Scientist: The target is an OsmC family protein from Pseudomonadota, possibly just one domain of it: MQYRTGLSPYELVSAGLAACTVMTMRLYANRKGFPLERASTTVQHEKVPDMMPPDRFTRTIVLDGPLSDDQRARILAIADRCPVDLSLIRGSDVQTELLSASQAADPARLA

The starting binder is a nanobody, numbered sequentially along its chain: QVQLVESGGGLVQPGRSLRLSCAASGYLGSYNYVAWYRQAPGKQRELVASIVTGVGTNYADSVKGRFTISRDNGKNTVYLQMNSLKPEDTAVYYCNVGADLYWGQGTQVTVSS

This is the structural model for those sequences.
Amino acid sequence: MQYRTGLSPYELVSAGLAACTVMTMRLYANRKGFPLERASTTVQHEKVPDMMPPDRFTRTIVLDGPLSDDQRARILAIADRCPVDLSLIRGSDVQTELLSASQAADPARLA
Amino acid sequence: QVQLVESGGGLVQPGRSLRLSCAASGYLGSYNYVAWYRQAPGKQRELVASIVTGVGTNYADSVKGRFTISRDNGKNTVYLQMNSLKPEDTAVYYCNVGADLYWGQGTQVTVSS
Repeated sequence: MQYRTGLSPYELVSAGLAACTVMTMRLYANRKGFPLERASTTVQHEKVPDMMPPDRFTRTIVLDGPLSDDQRARILAIADRCPVDLSLIRGSDVQTELLSASQAADPARLA
Repeated sequence: QVQLVESGGGLVQPGRSLRLSCAASGYLGSYNYVAWYRQAPGKQRELVASIVTGVGTNYADSVKGRFTISRDNGKNTVYLQMNSLKPEDTAVYYCNVGADLYWGQGTQVTVSS
């Protein structure tokens, strides 16, 4: 651990999923008037041999507040509506463009 | 996207049992929420039973002790075991995955003598 100053690529994807999950739950709880005081999400990634898809992302969620069991269940259910979660489940259209050095130096060219 | 197809509905006498199945075209294990809803003529759709991963199952008071929801992620299927059926259970039953994200077309259950 002493040698790293940044996150691995899968740690960055996991952080994105965690952030999206918390935002989705917070927006829902606010809209419903549920007394959600704090929400946190931790996401871990592993490669699972002999599985397709081989990547497993595991979300661990903590909800703080005077929530009923029904309110907790509803908030947890809405995590399925997180757009980043859906993108990971469905896959995405990833397009790649290679630019030459002269094309990369043209400020009007960069997207 | 996930397509859901319910089956197992029909006409039955009071006191009998039915088992509904909801077959999904995609991997169900990616979704925390699966549920069965029902809608009787002239009434609003109501939750019958749900599973939320990490929390457990929930049932409408009117079906507690008679109905059992289960899921089999290996078969991509959600089930509703309905025992001791009553005329009040007559409705179209719908499968829901992902908290209103995906819905099936519904299967009719009619309980009459």

Colleague: The structures, and every verdict on whether an edit strengthens, weakens or preserves binding, are computed rather than measured.

Scientist: Take Y31L/Y33G in CDR1. The binder's Tyr31 rests on the target's Asp80 and Ile89, while Tyr33 lies against Ala77 and makes a backbone hydrogen bond to Asp80. Is this better or worse than the starting design, our reference?

Colleague: Worse; predicted binding drops. No reliable pose emerges, so I can't describe new contacts. Losing both rings may remove too much packing surface.

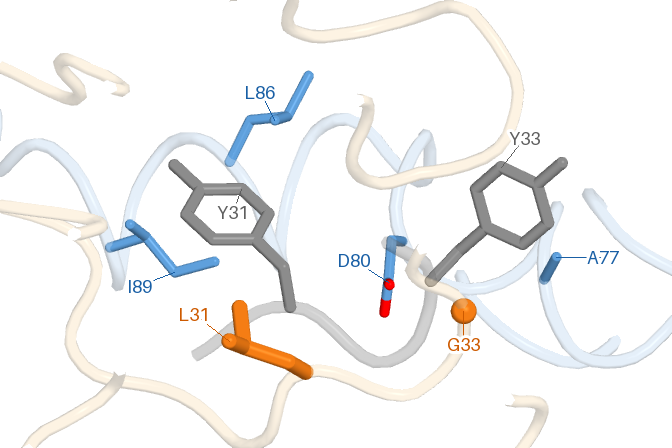
Y31L/Y33G near the target's Ala77, Asp80 and Ile89, with old side chains gray, new ones orange and target residues blue. Here and below, any dashes link polar atoms that lie close in one sampled model; the text follows the consensus of the predictions, so the two can differ.

Scientist: Y31S/G98A/L101F changes Tyr31 along with CDR3, where Gly98 grazes the target's Asp80 and Arg81, and Leu101 sits against its Arg81 and Leu86. Does this design hold on more tightly?

Colleague: Seemingly not; its modelled grip loosens, and its placement is uncertain. Serine gives up a ring while the CDR3 edits add bulk, and any of the three could be responsible.

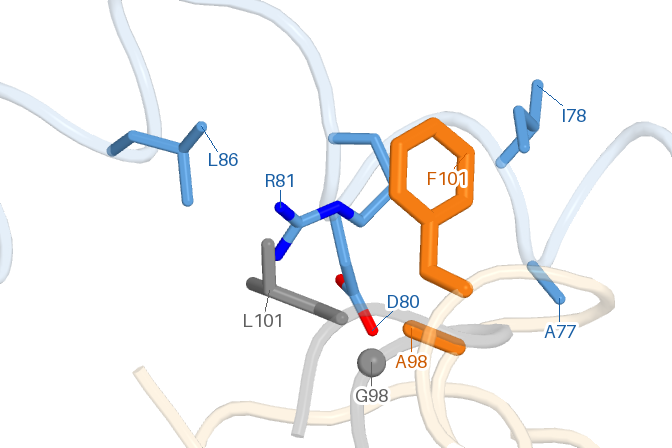
G98A and L101F beside the target's Asp80, Arg81 and Leu86.

Scientist: What does L101W alone do to affinity, given that leucine's contacts with the target's Arg81 and Leu86?

Colleague: It lowers predicted affinity, leaving no trustworthy pose. A broad, rigid indole may not fit where leucine does. The reference stays.

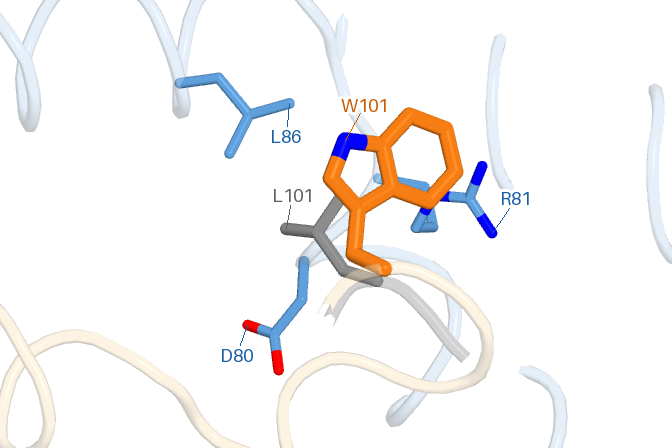
L101W laid onto the reference's pose, by the target's Asp80, Arg81 and Leu86.

Scientist: In CDR2, Val52 only brushes the target's Ala73, Leu76 and Ala77. If I'm choosing what to order, is V52S better or worse?

Colleague: Worse, by prediction, and the binder has no settled position. Those target residues form a nonpolar patch on a helix, which probably suits valine better than a small hydroxyl side chain.

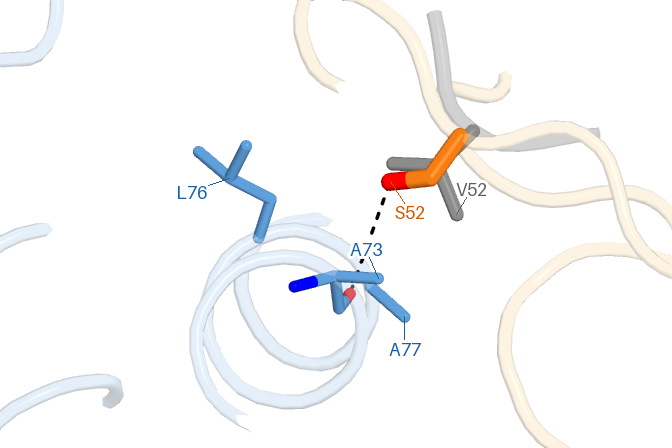
V52S facing the target's Ala73, Leu76 and Ala77.

Scientist: S30R/Y31F/V52I changes that valine, the tyrosine over the target's Asp80 and Ile89, and Ser30, which also touches Ile89. Is the hold tighter?

Colleague: Apparently not; it's predicted to loosen, with no dependable pose. Arginine adds length and charge beside a nonpolar residue, but I can't separate that from the two conservative edits.

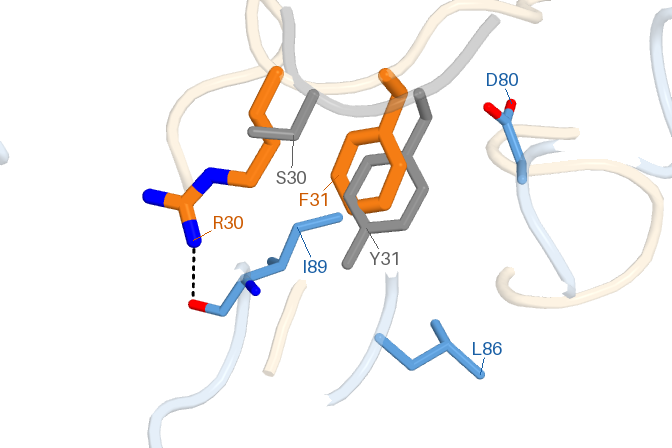
S30R and Y31F near the target's Asp80, Leu86 and Ile89.

Scientist: What about Y33G by itself, at the tyrosine that covers the target's Ala77 and bonds through its backbone to Asp80?

Colleague: Expected affinity falls, and the pose is unresolved. Glycine could still make a backbone bond, so the likely cost is lost ring packing or a floppier loop. This edit is harmful even without Y31L.

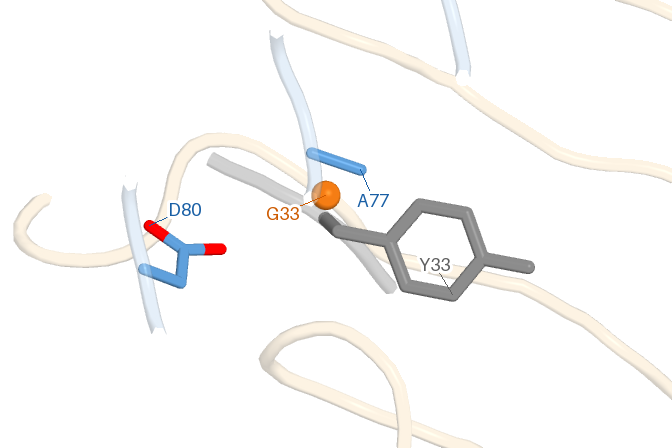
Y33G beside the target's Ala77 and Asp80.

Scientist: Next is V55L/Y102H. Val55 in CDR2 leans on the target's Leu76, and Tyr102 in CDR3 skims its Leu86. Better or worse than the reference?

Colleague: Worse; computed binding drops, without a convincing pose. Leucine might crowd the helix, or histidine might be a poor substitute for the larger ring.

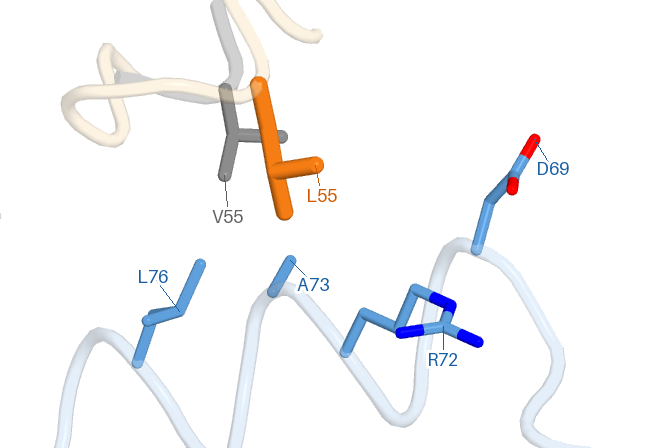
V55L near the target's Arg72, Ala73 and Leu76.

Scientist: S30E/Y31K/N32T alters both CDR1 residues touching the target's Ile89, plus Asn32, which lies against Asp80 and hydrogen-bonds to it through backbone and side chain. Does it grip harder?

Colleague: Seemingly not; the predicted grip weakens, and the binder can't be placed reliably. Two charges beside Ile89 may be unwelcome, and threonine may not reproduce asparagine's side-chain bond. We keep the starting design.

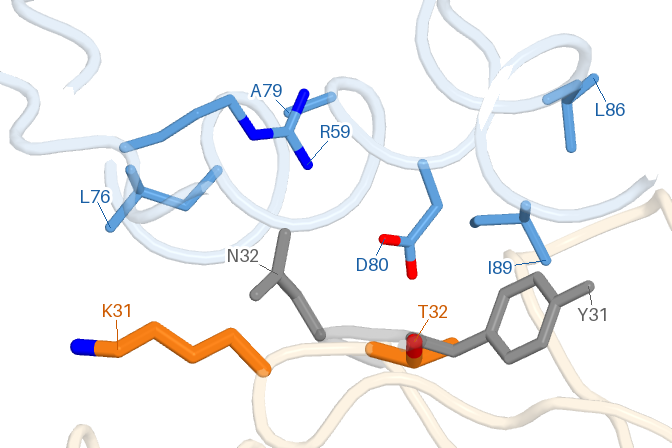
Y31K and N32T laid onto the reference's pose, near the target's Leu76, Asp80 and Ile89.

Scientist: What does S30N do to affinity, replacing just the serine against the target's Ile89?

Colleague: It raises predicted affinity, and this becomes the reference. Asn30 still touches Ile89, while the binder's Ala99 loses its contact with the target's Ile78. The contacts don't explain the gain.

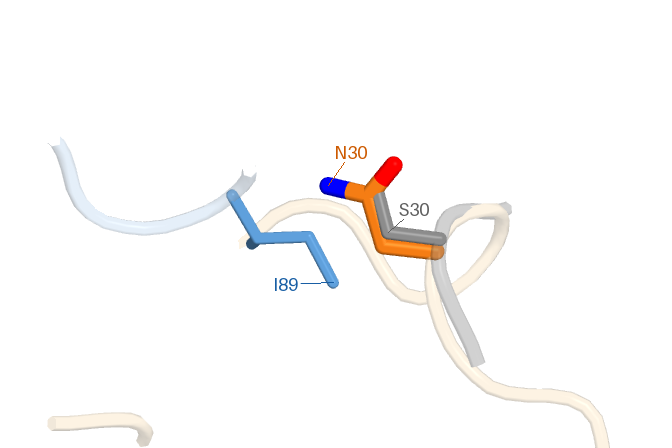
S30N next to the target's Ile89.

Scientist: Now V55A/A99V. In this reference, Val55 rests on the target's Ala73. Ala99 in CDR3 touches Ala77 and makes a backbone hydrogen bond to Arg81. Better or worse?

Colleague: Better; modelled binding improves, so both edits carry forward. Ala55 keeps the Ala73 contact, and Val99 keeps alanine's contacts while reaching Ile78. The binder's Val52 shifts from Ala73 to Ala77, and its Tyr102 loses a hydrogen bond to the target's Arg90. Valine plausibly fills the nonpolar space by Ile78, though neither edit is tested alone.

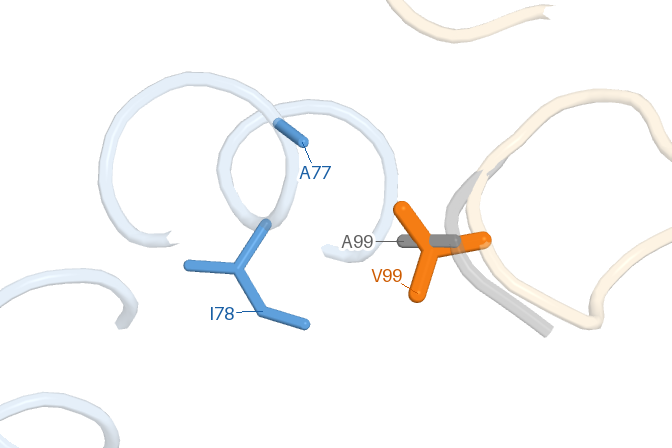
A99V against the target's Ala77 and Ile78.

Scientist: N30Y/V52F replaces the asparagine on the target's Ile89 and the valine now nestled against its Leu76 and Ala77. Does that hold more tightly?

Colleague: Seemingly not; the predicted grip loosens greatly, and no credible pose remains. Either ring could be too large. With V52S also losing, I suspect position 52 needs both nonpolar character and modest size.

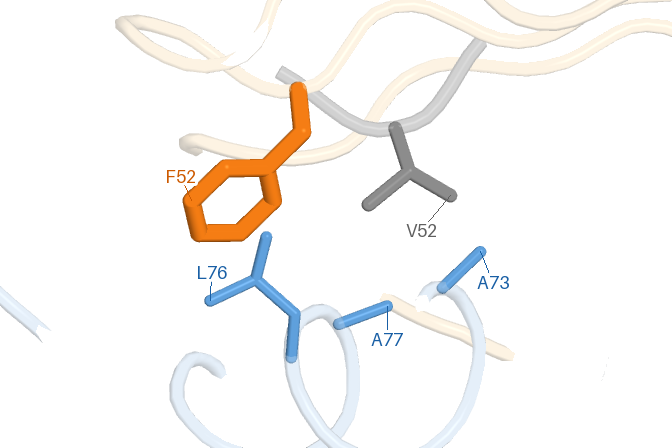
V52F by the target's Ala73, Leu76 and Ala77.

Scientist: What does Y31S/G54E/A55E do? Tyr31 covers the target's Asp80 and Ile89, Gly54 just reaches its Leu76, and Ala55 touches its Ala73.

Colleague: It lowers expected affinity sharply, with the pose left in doubt. Two carboxylates beside a nonpolar patch could be costly to shield from water, and the tyrosine ring is gone as well.

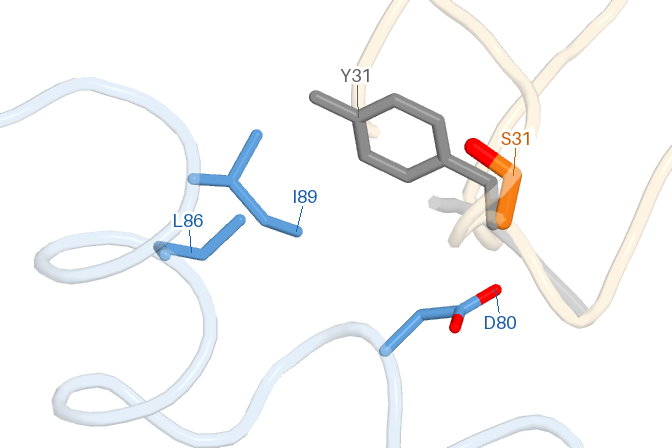
Y31S laid onto the reference's pose, near the target's Asp80, Leu86 and Ile89.

Scientist: Consider N30S/N32L/T53S. Asn30 touches the target's Ile89, Asn32 has its backbone and side-chain bonds to Asp80, and Thr53 in CDR2 grazes Leu76. Would it be a better or worse order than the reference?

Colleague: Better; predicted binding improves, making it the new reference. Leu32 gives up the side-chain bond, but keeps the backbone bond and packing with Asp80 and now also lies against Leu76. Ser30 and Ser53 touch what their predecessors did. The added nonpolar contact is a plausible reason, although the three edits come together.

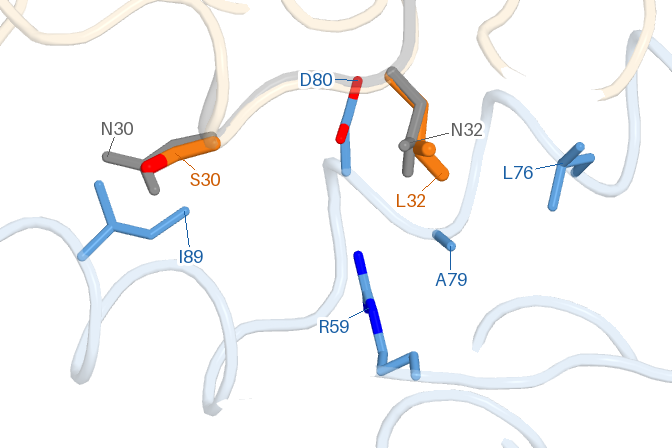
N30S and N32L among the target's Leu76, Asp80 and Ile89.

Scientist: L32N/D100G reverses the edit at the leucine spanning the target's Leu76 and Asp80, and changes Asp100 in CDR3, which lightly touches its Arg81. Is the hold tighter?

Colleague: Seemingly not; it's modelled as much weaker. Asn32 regains its side-chain bond to Asp80 but loses Leu76, and Gly100 makes no consistent contact. That fits a preference for leucine, yet earlier references manage with asparagine. Glycine may also matter, by loosening CDR3 or removing a negative charge near Arg81.

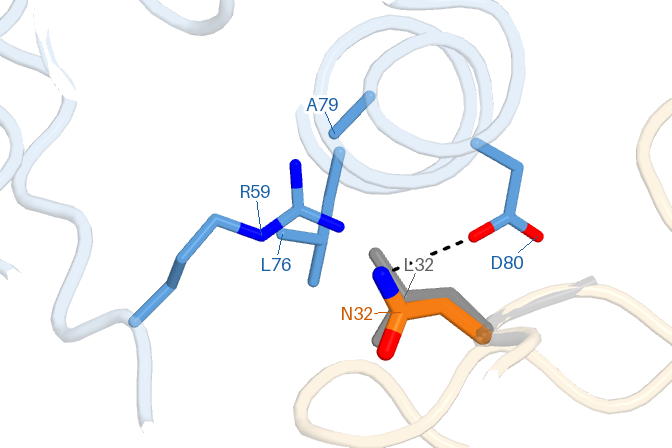
L32N near the target's Leu76, Ala79 and Asp80.

Scientist: What does Y31M/S53L do to affinity? Tyr31 still rests on the target's Asp80 and Ile89, and Ser53 is only just in reach of its Leu76.

Colleague: It cuts predicted affinity heavily. Met31 merely brushes Asp80, and both it and the binder's Ser30 lose Ile89. Leu53 makes no more contact than serine does. The flat ring may be what seats this part of CDR1, though Leu53 could share the blame.

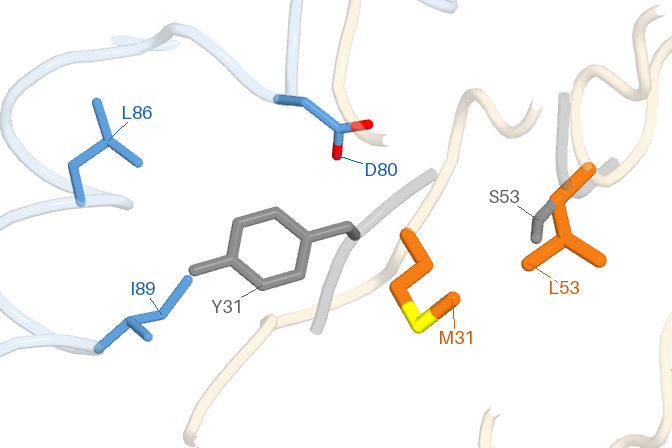
Y31M/S53L, with the target's Asp80, Leu86 and Ile89.

Scientist: And L32Q/G54S? Leu32 contacts the target's Leu76 and Asp80, with a backbone bond to the latter, and Gly54 skims Leu76. Better or worse?

Colleague: Worse; computed binding drops, so the reference stands. Gln32 keeps the Asp80 packing and backbone bond but loses Leu76. Ser54 remains marginal, and the binder's Leu101 gains a contact with Asp80. As with asparagine, a polar residue at 32 misses Leu76, which may explain the loss, though G54S could contribute.

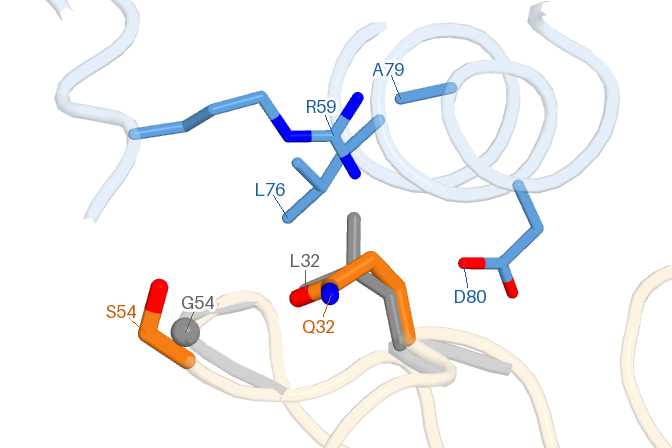
L32Q/G54S, with the target's Leu76, Ala79 and Asp80.

Scientist: Which design is best overall?

Colleague: The one carrying N32L/T53S/V55A/A99V, with position 30 back to serine. It's predicted to bind far better than the start, with moderate confidence in the interface. Its sequence is: QVQLVESGGGLVQPGRSLRLSCAASGYLGSYLYVAWYRQAPGKQRELVASIVSGAGTNYADSVKGRFTISRDNGKNTVYLQMNSLKPEDTAVYYCNVGVDLYWGQGTQVTVSS

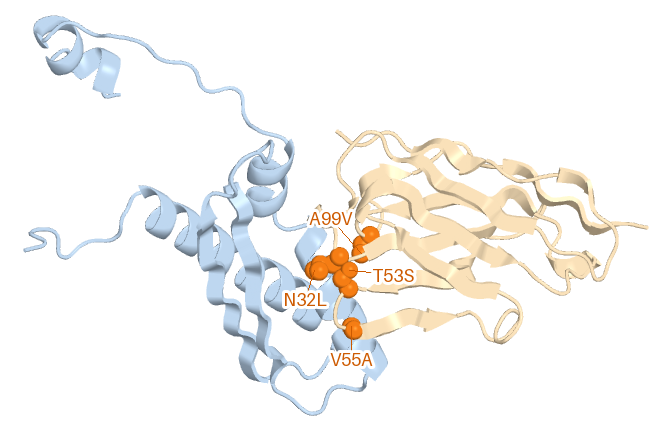
The whole final complex, with the target pale blue, the binder pale orange and side chains that differ from the start as orange spheres.

Scientist: So what does this target want from a binder?

Colleague: The predictions favor well-fitted nonpolar side chains along its helical surface, with backbone hydrogen bonds from the binder's residues 32 and 33 to Asp80 and from 99 to Arg81.

In CDR1, they favor serine or asparagine at 30 against the target's Ile89, tyrosine at 31 over Asp80 and Ile89, leucine at 32 reaching Leu76, and tyrosine at 33 over Ala77. In CDR2, compact Val52 and Ala55 cover the target's Ala73, Leu76 and Ala77. In CDR3, Val99 meets Ala77 and Ile78, Leu101 fits against Arg81 and Leu86, and Tyr102 hydrogen-bonds to Arg90 in the final model.

The clearest things to avoid, each shown by a single edit, are glycine at 33, serine at 52 and tryptophan at 101. Designs that replace Tyr31, put new charges beside the nonpolar patches or enlarge CDR2 residues also fare worse in the predictions, but always with several edits at once, so those warnings are less certain.